Mutating a minibinder against an Actinomycetota CGNR zinc finger protein

The binder covered a mostly helical surface of a zinc finger CGNR domain-containing protein from Actinomycetota. Leucines and alanines formed a nonpolar patch there, bordered by charged and polar side chains and a short stretch of loop.

The target sequence, possibly one domain of the protein: MGLPSAPLRSGRLSIDLTWTLRFRNVKPTEMLRTPNDLRAWSTSHGLPTSGRLNDHELEQFREFREVLFGAFTRAADGLALPAAQRRLLNAAAALPPYRPALTRTNTIILEHDGSGVVAALNAIARDALELLALQDGRLRRCEGPKCALIFHDESRPGTRRWCDTARCGNRVNTHTYRQRRTIRTDEA

The starting minibinder, 66 residues long: SEEEQERLADEADRLKEELDRLAAENARLRAGGEEPDEAAVREVQRRRESVFFRLLRAVVEYERAQ

Folding the sequences together gives this model.
Amino acid sequence: MGLPSAPLRSGRLSIDLTWTLRFRNVKPTEMLRTPNDLRAWSTSHGLPTSGRLNDHELEQFREFREVLFGAFTRAADGLALPAAQRRLLNAAAALPPYRPALTRTNTIILEHDGSGVVAALNAIARDALELLALQDGRLRRCEGPKCALIFHDESRPGTRRWCDTARCGNRVNTHTYRQRRTIRTDEA
Amino acid sequence: SEEEQERLADEADRLKEELDRLAAENARLRAGGEEPDEAAVREVQRRRESVFFRLLRAVVEYERAQ
């Protein structure tokens, strides 16, 4: 199941991490395959890192992603978070954050200790806490066939059904059209 | 199993309590004078991070055991 080369963005940093594992209920496709993939993902989301990341740090990020996905799935189903998930997210939100600083040319950089992984997890956790605290009924599963993504509906009507209408909505319409043509062909 | 889930939940609870204790120690070190011992603060923070990642692993294993 190929997606366009342009990166998918949900509008929420924490959800975007969960979008790095695609098609979870069919054939899970890992987008963060190497430490360099993690560094590229983090950098593109404004989460700078330094030096080479290692496989241990990659595994830690993937594990955190899976906890987030579980929490978002439960929230989308109207279920309370298990105490362990809530405590872990709160602990992550207490990790040392990025520290903004101005350069001599008045640009913003984000300083961090170590590789930056701890600060990146902090930033992601804080977004997750804000998202989970909304309790607005708008954190939802995508209705696209075979899509397992969770999204937050920020549309004015609040009735959005897909993580990306152009991608998953189009797949639903195309799928329905092909089924109708297949049925008519079989009847001939 | 129920036994494995209970063990992992107990481990997560212990790790969370350790994390809280280290956070309180870090707050105490920062409040202990006008110039806190930066080496001590950094060491406590390193231990907090280590305990955090152990907590993360325990939570992941707990969820897998369900």

All structures and binding outcomes here were predicted by computation, and none was measured.

At the start, the binder's second helix laid Phe52, Phe53, Leu55, Leu56 and Val59 against the target. Binder Arg57 formed a salt bridge with target Glu63, and Asp13, on the binder's first helix, formed another with target Arg87. Each variant was made from and compared with the parent, meaning the best design up to that point.

D13T with F52G was likely a large setback for predicted binding. Binder Phe52 had rested on target Leu88, Ala91, Ala92 and Leu95, whereas glycine only grazed Leu95. Threonine gave up the salt bridge to target Arg87, and the binder shifted. Either loss could have mattered, as could glycine's tendency to loosen a helix.

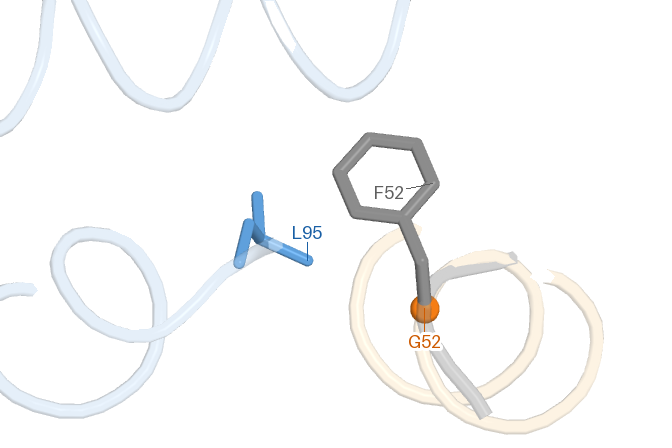
F52G beside target Leu95, with the old binder laid onto the new pose, the old side chain in gray, the new in orange and the target in blue. Throughout, dashed lines are the polar contacts of just the one model drawn; the discussion ignores those that don't recur across predictions.

For V60R, the binding outlook was likely neutral. Binder Val60 had touched target Glu63, and arginine added a salt bridge to it while reaching target Glu66 and Val67. Exposed charge pairs often gain little over contact with water, which may be why the extra contacts brought no benefit. The mutation was not kept.

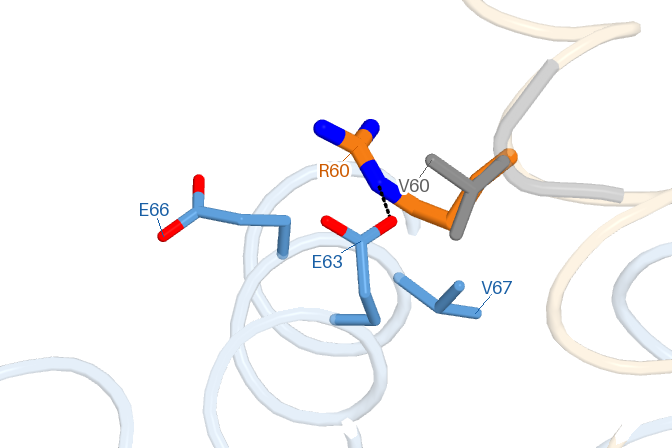
V60R with target Glu63, Glu66 and Val67.

K16Y with L56W appeared highly detrimental to modelled binding. Binder Lys16 had lain against target Arg87, and binder Leu56 among target Gln60, Glu63, Phe64 and Leu88. The variant could not be placed reliably. Tryptophan may have been too bulky for that space, though neither mutation was tried alone.

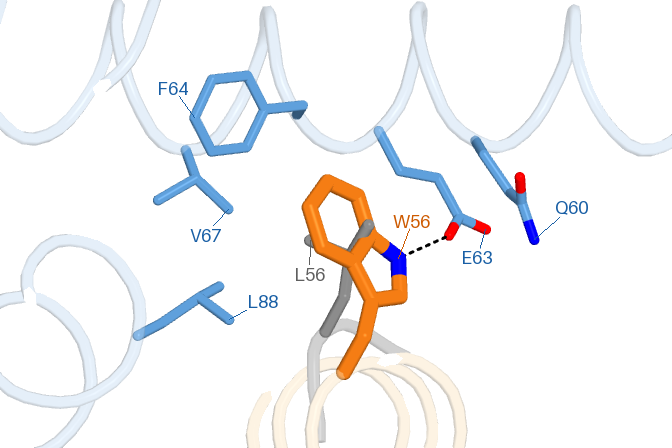
L56W with target Gln60, Glu63, Phe64, Val67 and Leu88.

The call for F52I was that predicted binding went down. Isoleucine met target Pro96 and Val118 instead of the patch that phenylalanine had covered, and in the shifted pose binder Phe53 lost target Gln60 and Val118. A shorter side chain, branched near the backbone, apparently could not stand in for the ring.

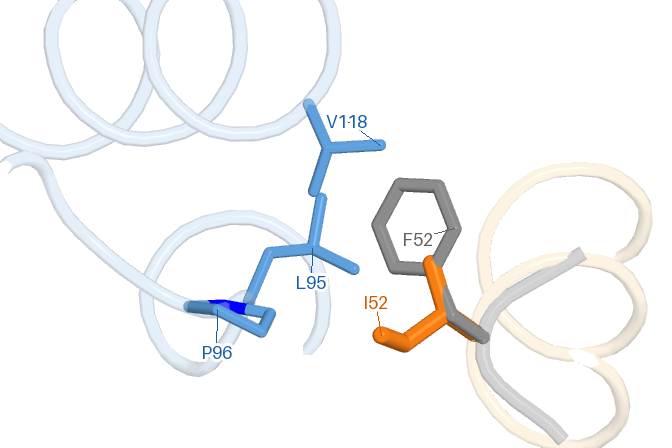
F52I with target Leu95, Pro96 and Val118, the old binder overlaid on the new pose.

Owing to F52H and F53W, the modelled complex weakened greatly. The two phenylalanines had covered target residues including Leu88, Leu95, Val118 and Leu121, and no dependable pose emerged without them. Histidine's polarity, tryptophan's size or both may have been responsible.

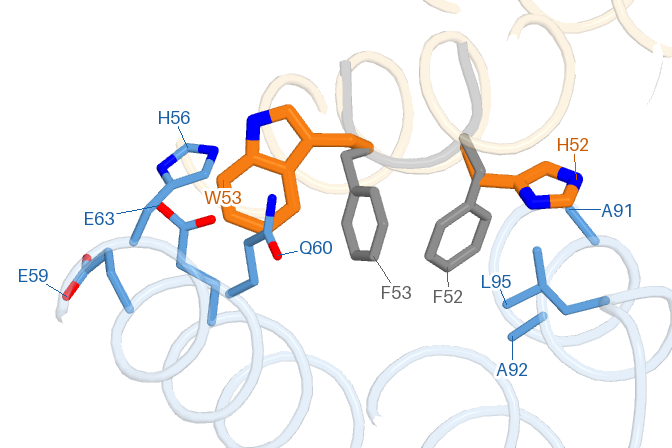
F52H and F53W laid onto the earlier pose, near target His56, Gln60, Glu63, Ala91 and Leu95.

E49D with F52L was likely a setback. Binder Glu49 had leaned on target Val118, while the shorter aspartate only brushed target Leu95. Leucine kept target Leu88, Ala91 and Leu95 but missed Ala92. A new salt bridge from binder Asp10 to target Arg87 seemingly did not compensate.

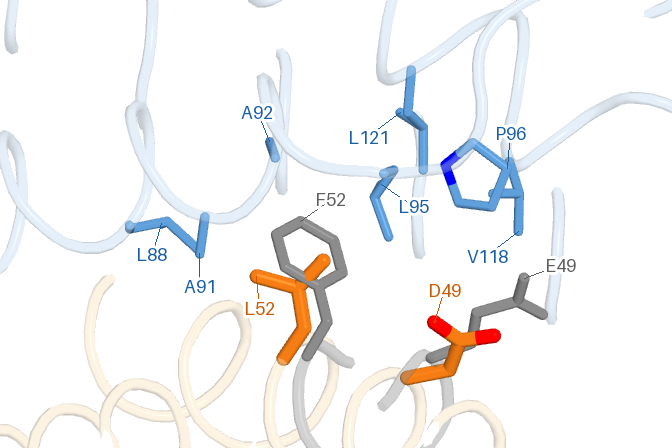
F52L and E49D with target Leu88, Ala91, Ala92, Leu95 and Val118.

For F52L alone, the predicted binding outlook was strongly negative. Leucine reached the same target residues as phenylalanine, although binder Phe53 lost target Val118. A flat ring may have fitted the patch more closely. The contacts did not explain why the drop was milder when E49D was also present.

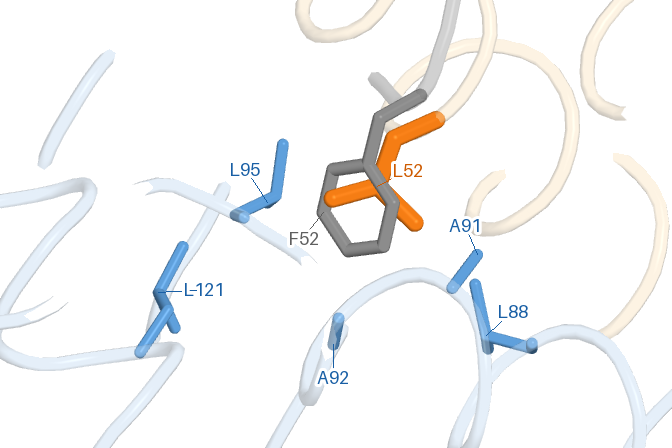
F52L with target Leu88, Ala91, Ala92, Leu95 and Leu121.

L55F appeared beneficial to predicted binding. On the binder's second helix, Leu55 had touched only target Leu88, and phenylalanine extended that contact to target Arg87 and Ala91. The larger ring plausibly buried more of the nonpolar patch, along with the hydrocarbon stem of the arginine. This variant replaced the starting design as the parent.

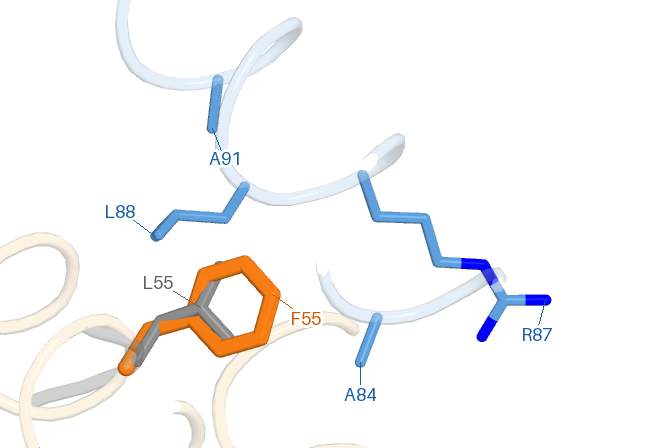
L55F with target Ala84, Arg87, Leu88 and Ala91.

The call for L56I was that computed binding fell sharply. Isoleucine touched target Glu63, Phe64 and Leu88 just as the parent's leucine did, while binder Phe53 lost target Leu121. So small a change in contacts hardly explained the result, but branching nearer the backbone may have disturbed the helix or its fit.

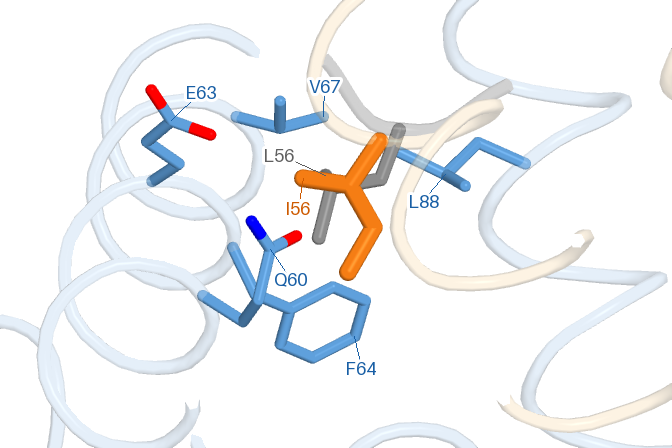
L56I with target Gln60, Glu63, Phe64, Val67 and Leu88.

Owing to E49Q and R57L, the complex was predicted to weaken greatly. Glutamine preserved the contact with target Val118, but leucine lost the salt bridge to target Glu63 and scarcely reached that residue. Binder Phe53 also came away from target Val118. The missing charge pair was a plausible cause, though it was not isolated.

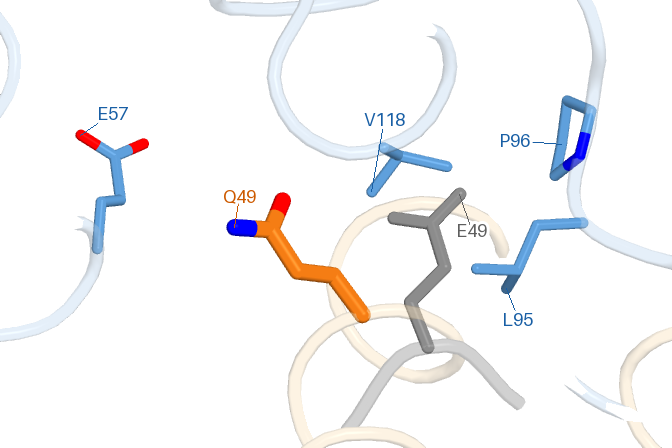
E49Q with target Glu57, Leu95, Pro96 and Val118.

F52E was likely a major setback. The prediction gave no trustworthy arrangement of the two chains. In the parent's pose, glutamate would have pressed a charge against target Leu88, Ala91, Ala92 and Leu95, whose side chains offered nothing to replace its lost water.

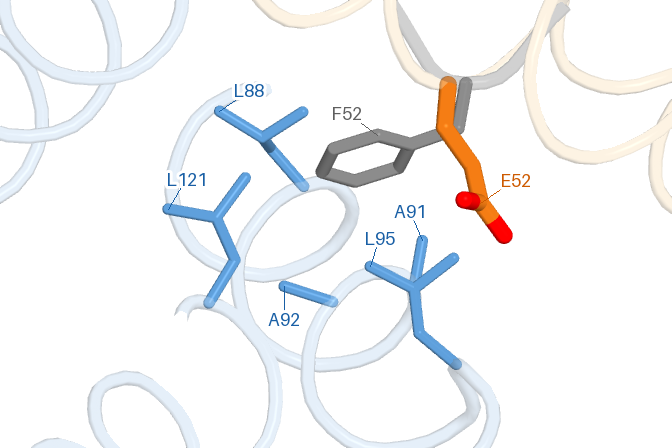
F52E laid onto the earlier pose, with target Leu88, Ala91, Ala92, Leu95 and Leu121.

For F53S with E63N, the binding outlook was likely negative. Serine made a hydrogen bond to target Gln60 but gave up the ring's contacts with target Val118 and Leu121. The binder's own Glu63 had hydrogen bonded to target Gln85, which asparagine hardly reached. The two losses could not be separated.

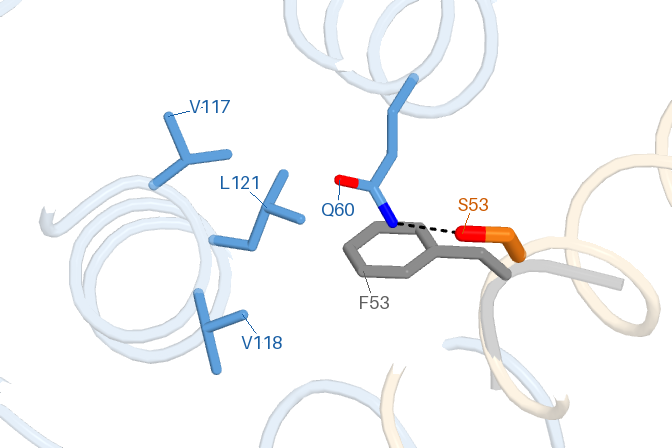
F53S with target Gln60, Val117, Val118 and Leu121.

F53Y appeared detrimental to modelled binding. Tyrosine stayed against target Gln60 and Leu121 but lost Val118. Making room for the added hydroxyl may have displaced the ring without earning a hydrogen bond in return.

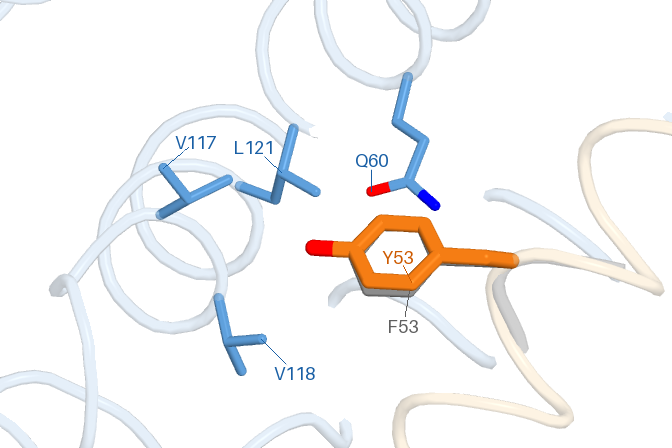
F53Y with target Gln60, Val117, Val118 and Leu121.

The call for F52I with R57W was that expected binding dropped steeply. The pair removed both the ring on the nonpolar patch and the salt bridge to target Glu63, leaving the pose uncertain. F52I had already hurt on its own, and the share due to tryptophan was unknown.

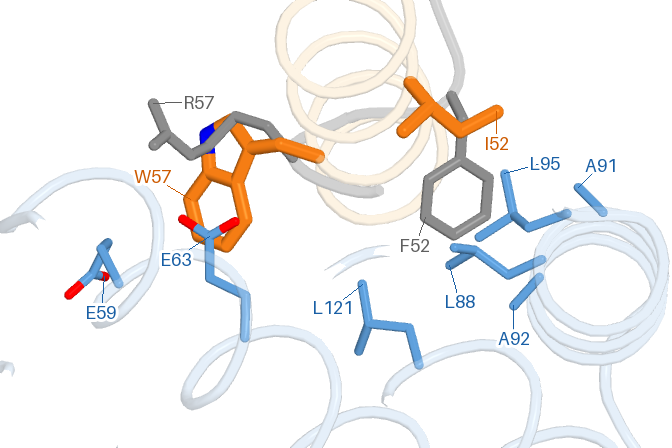
F52I and R57W with target Glu59, Glu63, Leu88, Ala91, Ala92 and Leu95.

Owing to R48Y, the modelled complex strengthened. Arg48, on the binder's second helix, had only skimmed target Ala94. Tyrosine hydrogen bonded to the backbone of target Ala91 and lay against target Leu95. A ring with a polar tip seemed to suit this spot, where helix gave way to loop. The mutation joined L55F in the parent.

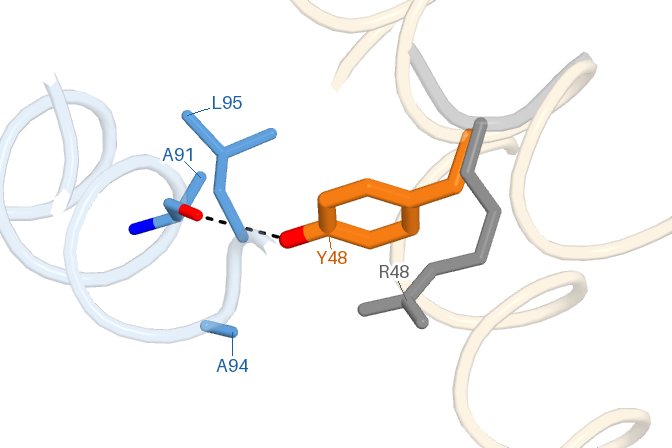
R48Y with target Ala91, Ala94 and Leu95.

L19V with F53D was likely an improvement. On the binder's first helix, Leu19 had made glancing contact with target Ala91, and valine made no lasting contact. Aspartate traded the ring's packing for hydrogen bonds to target His56 and Gln60, despite the like charge of target Glu63 nearby. Binder Asp10 also gained a salt bridge to target Arg87. Reaching target His56, which serine had not done, may have made a polar residue worthwhile here, but neither mutation could be credited alone. Both were kept.

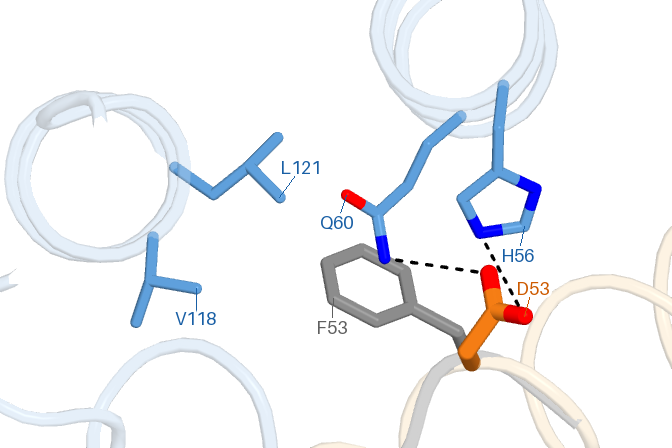
F53D with target His56, Gln60, Val118 and Leu121.

The best design overall carried L19V, R48Y, F53D and L55F. It was predicted to bind far better than the start, with a confidently modelled interface.

Its sequence: SEEEQERLADEADRLKEEVDRLAAENARLRAGGEEPDEAAVREVQRRYESVFDRFLRAVVEYERAQ

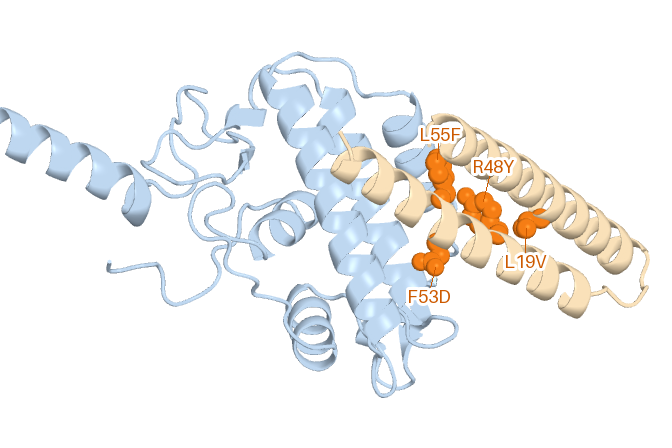
The whole final complex, with the target in pale blue, the binder in pale orange and the side chains changed from the start as orange spheres.

The predictions favored aromatic side chains over the target's nonpolar patch from Leu88 to Leu95. Binder Phe52 sat at its center, Phe55 widened the coverage toward target Arg87, and binder Tyr48 added a backbone hydrogen bond at the edge. Beside them, binder position 56 did best as leucine. Position 53 accepted phenylalanine or, together with Val19, a hydrogen-bonding aspartate, the pairing that fared best.

Around that core, the favored design paired binder Arg57 with target Glu63, binder Asp10 and Asp13 with target Arg87, and binder Glu63 with target Gln85, although none of these was tested alone. Arginine at binder position 60 brought no gain. The predictions argued against smaller, aliphatic or polar residues at binder position 52, tyrosine at 53 and isoleucine at 56. Less directly, they also argued against tryptophan at 53 or 56 and against giving up the positive charge at 57.